# Binding the exposed strand of an acyl dehydratase

The surface covered by the binder is an exposed β-strand near the target's N-terminus, together with neighbouring loops and helical patches bearing acidic side chains. The target is an acyl dehydratase from unclassified Halobacteriales, possibly one domain of it, and the binder is an 83-residue minibinder.

Target sequence: MTVSYDDLSVGWTETYGPVEMDREAMIAFAEQFDPQPMHLDPAAAREKGYDDVFASGLYTVATAMRLLVEQFLNDSTNLGGLGMDELRWHAPVYPGESLSVTHEVTAMRVSESDDSRGIVTREIEVTGDGTPVCSWTVSILMER

Starting binder: SPLRRQPMALTIRGHESDADGNSARISADLSAEIVRDLETGEVVVTIDERIEAVGNSAELVRKLLRIVADHAERWRERVARAA

The predicted pose of the binder on its target:
């Protein structure tokens, strides 16, 4: 079953997960895309006041995005995202933490130029072991 | 331990209203645990589901139940694929 614009409403909230943050996967991502020593080497991270290596913020977003894709976007009439607003990282994410992602529909409007589709604005919150670690706002186009 | 445990969950909170001022809300709490015995290959899947819709319009309650039933079906399929 495919979720359309017309199946959603403001205040609709879904939570997915958990997904465990794997140490090796975190480091591999950082090696390729965010090779700061604090994401790669526990001693370097501890010198900066962290308990251990911790995930690149981009890896946290990518991990959350995978959940949103697999559990919502691919089963919807999504036509694409319009951007990310107010991306914030609230806490470091350490190996072994379990991530969950919540999205809430905060606004909806039918497209002025094409009434067969609409814009759905969603707030995303990522929690690690029950604590907020990352958030952003995203609008997507959806068929009705 | 030769047992690998994989929890899965889906939580939904939704609300609908109509032009006449009627409203309904729904909450769904679905959880599963997949337990694999890595030595024998045995798999045990436990699923718990609680779904509650409340409202003053039977039509809005039915709409919310239909949407969540579709989500629950897709989620159960995802649990099965993970096993």
């Amino acid at each position: 079953m495919t979720v359309s614009y017309d199946d959603l409403s403001v205040g609709w909230t879904e939570t997915y997960g958990p997904v465990e943050m794997d140490r090796e996967a975190m480091i591999a991502f950082a090696e390729q895309f965010d090779p700061q020593p604090m994401h790669l080497d526990p001693a370097a991270a501890r010198e900066k006041g962290y308990d251990d290596v911790f995930a690149s913020g981009l890896y946290t977003v990518a991990t959350a995005m995978r959940l949103l894709v697999e559990q919502f976007l691919n089963d919807s009439t999504n036509l694409g995202g319009l951007g990310m607003d107010e991306l914030r990282w609230h806490a470091p994410v350490y190996p072994g933490e379990s991530l969950s992602v919540t999205h809430e529909v905060t606004a909806m409007r039918v497209s002025e130029s094409d009434d067969s589709r609409g814009i759905v604005t969603r707030e995303i919150e990522v929690t690690g072991d029950g604590t907020p670690v990352c958030s952003w706002t995203v609008s997507i186009l959806m068929e009705r | 331990s030769p047992l690998r445990r994989q929890p899965m969950a889906l939580t939904i909170r939704g609300h609908e209203s109509d032009a006449d001022g009627n409203s309904a809300r729904i909450s769904a709490d679905l959880s599963a645990e997949i337990v694999r015995d890595l030595e024998t290959g045995e798999v045990v899947v436990t699923i718990d589901e609680r779904i509650e819709a409340v409202g003053n319009s039977a039509e809005l309650v039915r709409k919310l139940l239909r949407i969540v039933a579709d989500h629950a079906e897709r989620w159960r399929e995802r649990v099965a694929r993970a096993a």

All structures and outcomes here are a model's predictions, not experimental measurements.

The binder's first strand pairs with the target's, with backbone hydrogen bonds from binder A9, T11 and R13 to target G17, T15 and T13. Its helix lies alongside, reaching from target W12 to D75. Every substitution is in the binder, and each design is built from and compared with the best design so far.

## The paired strand and adjacent helix

Design 1 combines E16H and H71D. Strand residue E16 only grazes target D7, L8 and S9, while helix residue H71 rests on target V3 and hydrogen-bonds to target E14. The design ranks far lower, with no reliable binding pose. Aspartate may be repelled by target E14, though either substitution could be responsible.

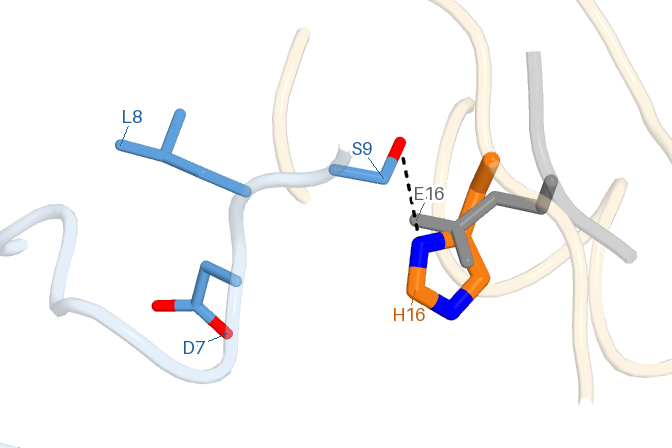
E16H near target D7, L8 and S9, with the old side chain gray, the new one orange and target residues blue. These views use one predicted model apiece and draw its polar contacts as dashes; the description keeps to bonds found in a majority of the models.

Design 2 makes R13N, I67W and R74H. R13 pairs with target T13, I67 lies against target D7 and W12, and R74 hydrogen-bonds to the target M1 backbone and forms a salt bridge with target D75. The predicted loss is large, and the binder's placement becomes uncertain. Crowding by tryptophan and removal of positive charges are both plausible causes.

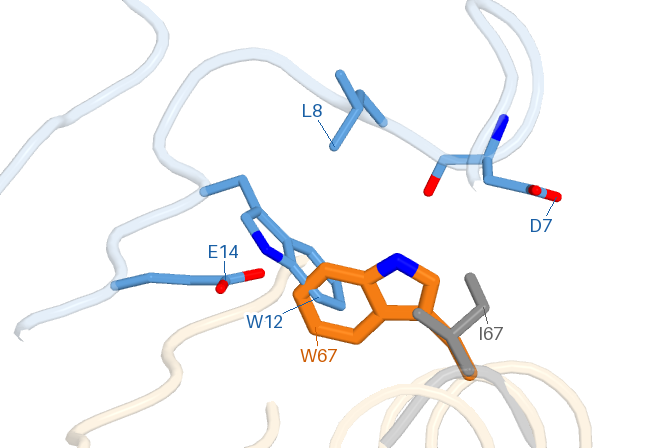
I67W laid onto the earlier design's pose, with target D7, L8, W12 and E14.

Design 3 changes the same helix contacts through I67L and R74Q. The pair is predicted to be very harmful, again leaving no dependable pose. Leucine is a modest change, so suspicion falls on losing the arginine beside target D75, but neither substitution is tested alone.

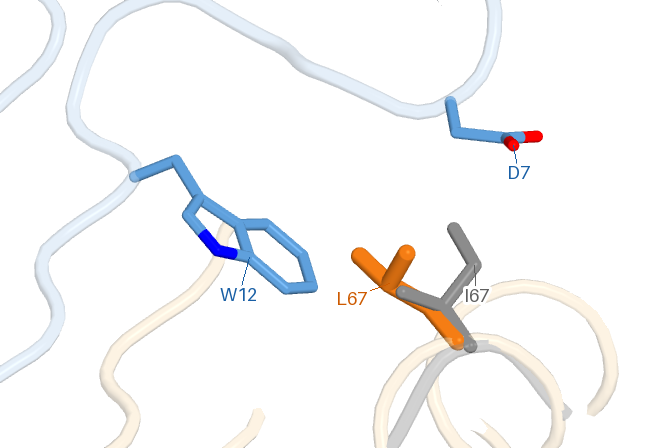
I67L laid onto the earlier design's pose, with target D7 and W12.

Design 4 introduces L10Y, where leucine sits against target Y16. It ranks lower, and the model cannot place it with confidence. The larger, polar-tipped ring may fit poorly here. The starting binder remains the best design so far.

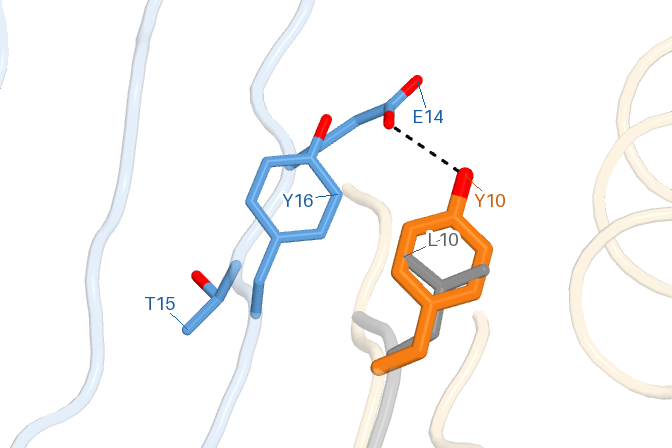
L10Y beside target E14, T15 and Y16.

## Along the first strand

Design 5 pairs P2D with E16A. Loop residue P2 has no lasting target contact, and E16 skims target D7, L8 and S9. The predicted effect is positive, and both are carried forward. Neither new residue holds a steady contact, but binder H15 now lies against target S9 and gains hydrogen bonds to it and to the target V10 backbone. Removing a negative charge near target D7 may let the strand settle, although P2D could also contribute.

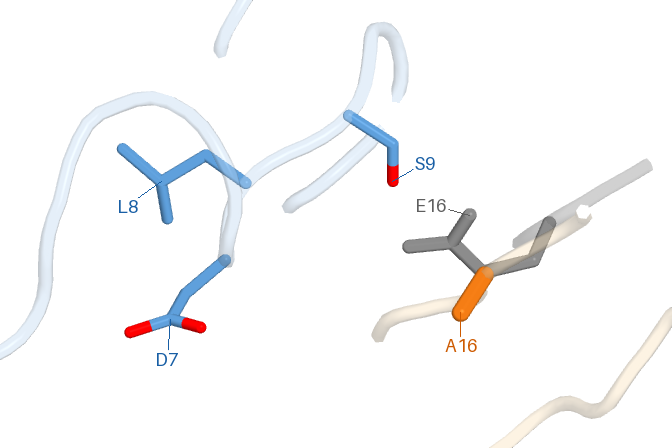
E16A near target D7, L8 and S9.

Design 6 makes H15P, replacing the histidine that contacts target S9 and V10. It ranks higher and becomes the best design so far. Proline gives up the side-chain hydrogen bonds, keeps a backbone hydrogen bond to target S9 and nestles against target G11. Its rigid ring may fix the local backbone while filling the space beside the glycine.

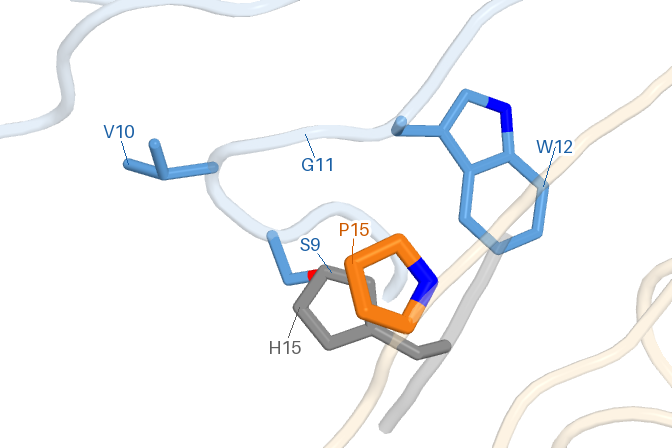
H15P with target S9, V10, G11 and W12.

Design 7 combines P15E, at that contact with target S9 and G11, and D70V, where the helix touches target M1. The result is a large predicted loss. Glutamate keeps the bond to target S9 but leaves target G11, and binder R74 loses its bond to target M1. Valine touches target M1 and D75, and binder K63 and H71 gain packing, yet these additions do not compensate. Losing proline is a likely cause, though it is not isolated.

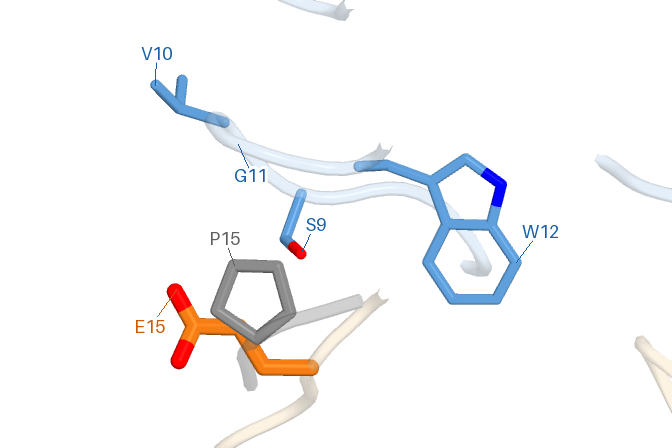
P15E with target S9, V10, G11 and W12.

Design 8 makes A9G, at the backbone pairing with target G17. It is predicted to be harmless but brings no gain, so alanine stays. The pairing survives, as suits a contact that needs no side chain. A salt bridge from binder R66 to target D7 disappears at no evident cost.

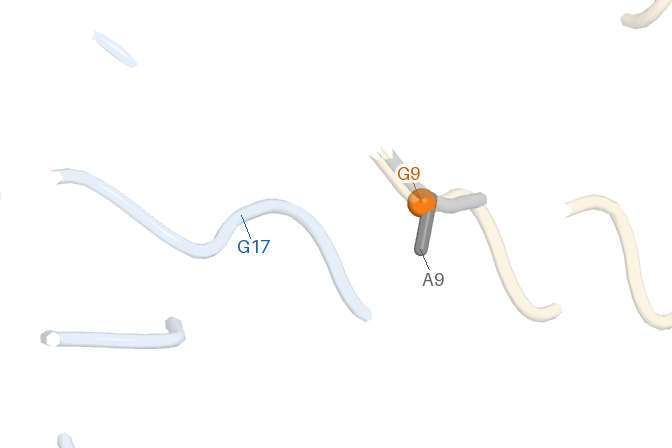
A9G opposite target G17.

Design 9 makes A16G, where alanine has only a glancing contact with target S9. It ranks far lower and yields no trustworthy pose. So slight a contact does not explain this; glycine may make this part of the strand too flexible.

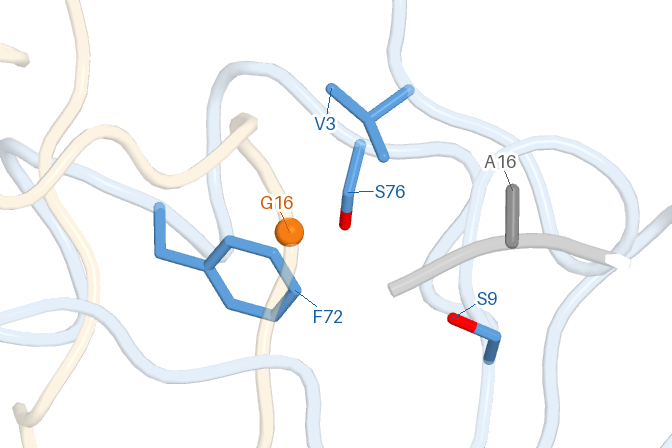
A16G laid onto the earlier design's pose, with target V3, S9, F72 and S76.

## The helix face and its surroundings

Design 10 introduces H71K, where histidine hydrogen-bonds to target E14. The substitution is predicted to be helpful and is kept. Lysine lies along target E14 and forms a salt bridge with it, while binder K63 takes over from R66 in pairing with target D7. A full positive charge probably suits the glutamate better, consistent with the poor showing of the design containing H71D.

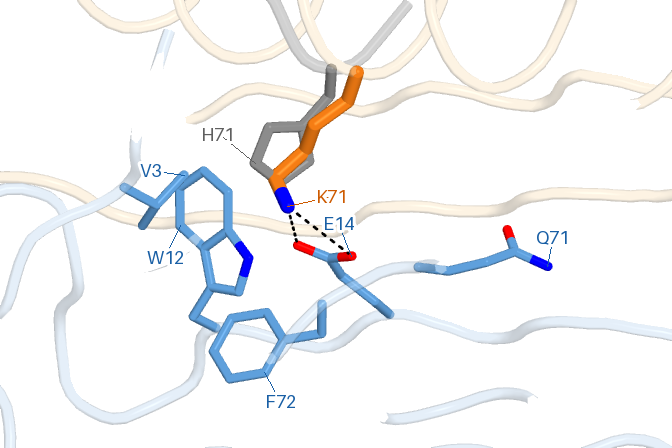
H71K among target V3, W12, E14, Q71 and F72.

Design 11 combines I26E and R78H. I26, on the second strand, just brushes target W12, while R78 hydrogen-bonds to the target E70 backbone and rests on target Q71. The predicted effect is strongly negative, with no well-defined pose. Glutamate may disturb a hydrophobic region, and histidine lacks arginine's reach; their effects cannot be separated.

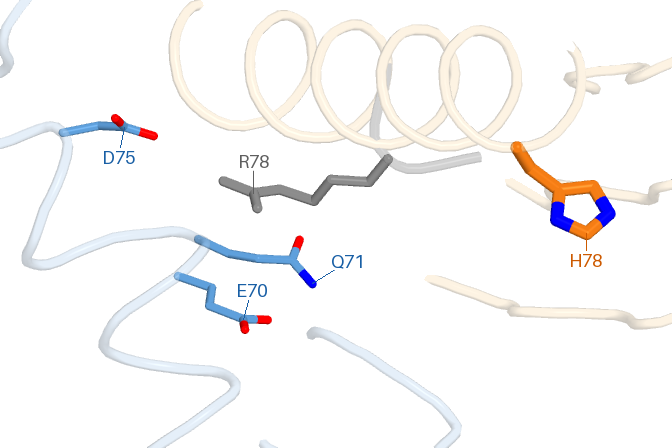
R78H laid onto the earlier design's pose, with target E70, Q71 and D75.

Design 12 makes K63D and R78E. K63 hydrogen-bonds to the target D6 backbone and forms a salt bridge with target D7, and R78 contacts target E70 and Q71. This design ranks lower. D63 has no steady contact, and E78 hardly reaches target Q71. Both charge reversals put an acid near target acids, so repulsion is a reasonable explanation.

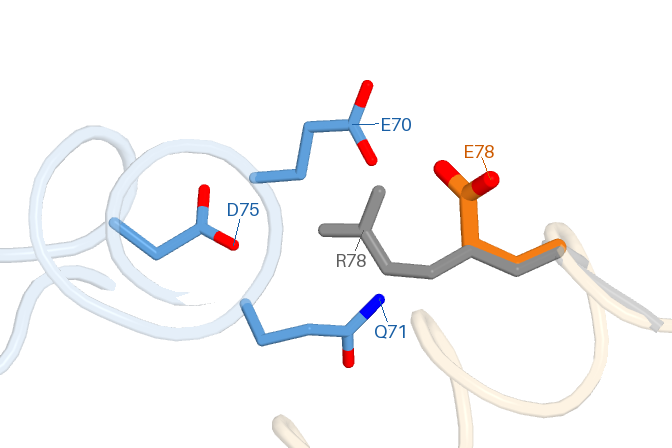
R78E near target E70, Q71 and D75.

Design 13 brings together A9S, R13I and G14N. A9 and R13 pair with target G17 and T13, and G14 lightly touches target W12. A large predicted loss follows, and the docking becomes unreliable. Asparagine might crowd target W12, but any of these substitutions could disturb the strand.

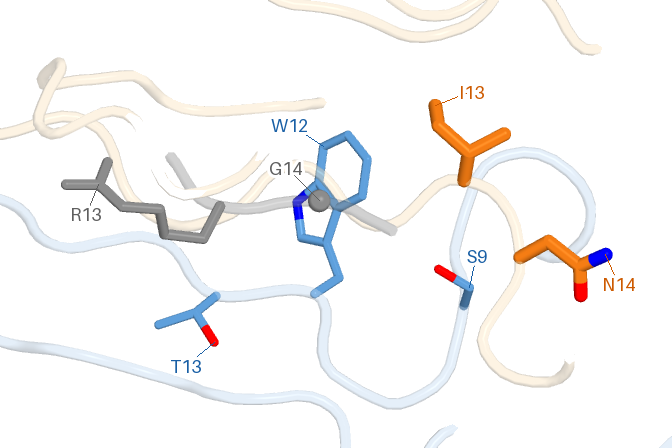
R13I and G14N laid onto the earlier design's pose, with target S9, W12 and T13.

Design 14 makes L38A, in a loop with no stable target contact. Its rank is essentially unchanged, and design 10 remains the best design so far. Alanine also stays clear of the target. The salt bridge from binder K63 to target D7 drops out, suggesting it is dispensable.

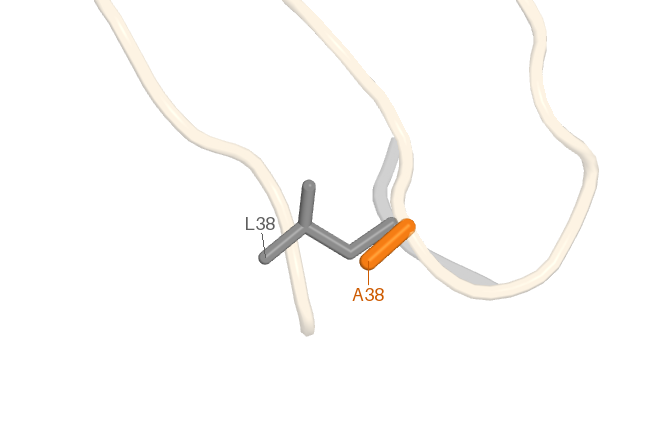
L38A, with no target residue close enough to be drawn.

Design 15 combines S23T, L38A and D70F. S23, on the second strand, and L38 make no regular target contact, while D70 touches target M1 and hydrogen-bonds to its backbone. This is a predicted gain, and all three are carried forward. T23 and A38 remain out of contact, but F70 spreads across target M1, T2, V3 and D75. Binder K71 adds a hydrogen bond to the target Q71 backbone, while K63 loses its salt bridge and R74 its bond to target M1. The ring probably helps by covering more of the N-terminus than aspartate or valine does. L38A alone is neutral, but a role for S23T cannot be excluded.

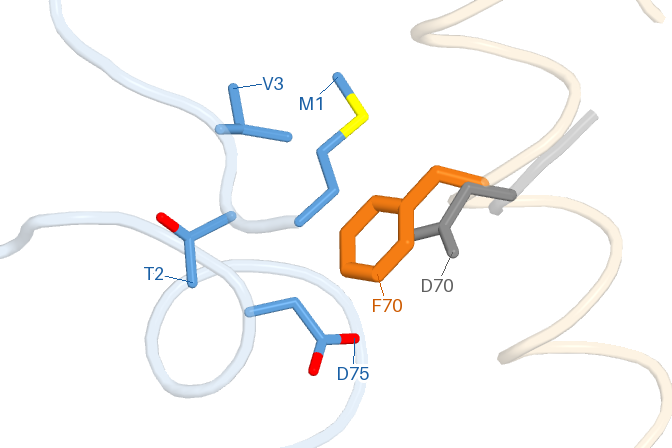
D70F against target M1, T2, V3 and D75.

Design 16 makes I67F, where isoleucine fits against target M1, D7 and W12. It is predicted to be harmful. Phenylalanine adds target V3, and binder I26 settles on target W12, but F70 loses target T2 and V3, and K63 loses its bond to target D6. The neighbouring rings appear to compete for space.

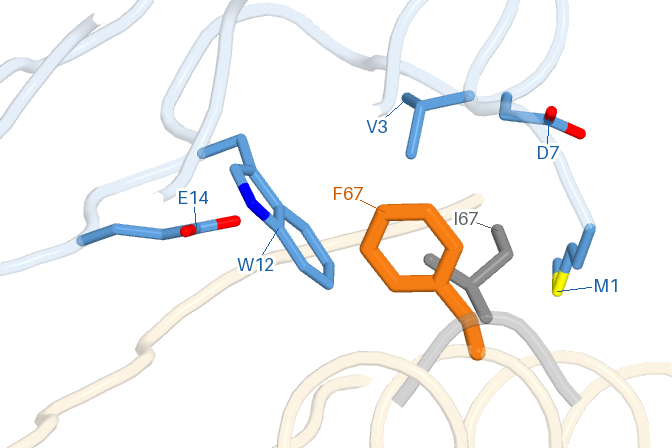
I67F among target M1, V3, D7, W12 and E14.

## The whole interface

Design 15 is the best overall. Carrying P2D, H15P, E16A, S23T, L38A, D70F and H71K, it ranks far higher than the start and has a confidently predicted interface.

Final binder: SDLRRQPMALTIRGPASDADGNTARISADLSAEIVRDAETGEVVVTIDERIEAVGNSAELVRKLLRIVAFKAERWRERVARAA

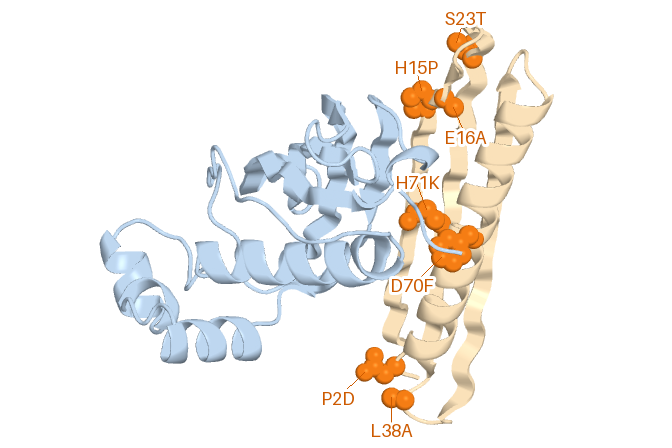
The final complex, with the target pale blue, the binder pale orange and side chains that differ from the start as orange spheres.

The predictions favor intact backbone pairing through binder positions 9, 11 and 13, with leucine rather than tyrosine at 10, proline at 15 against target G11, and alanine rather than glycine at 16. Aliphatic binder residues I12, L64 and I67 cover target W12. An aromatic ring appears to suit position 70, over the target's N-terminus, while a second at 67 is disfavored.

Around this packing, the predictions favor long, positively charged side chains. Lysine at binder position 71, facing target E14, has the clearest support. Evidence for keeping binder K63 near target D6 and D7, and binder R74 and R78 near target D75, comes from combined substitutions. Acids at 63, 71 and 78, and shorter replacements for those arginines, appear only in lower-ranked designs and are best avoided.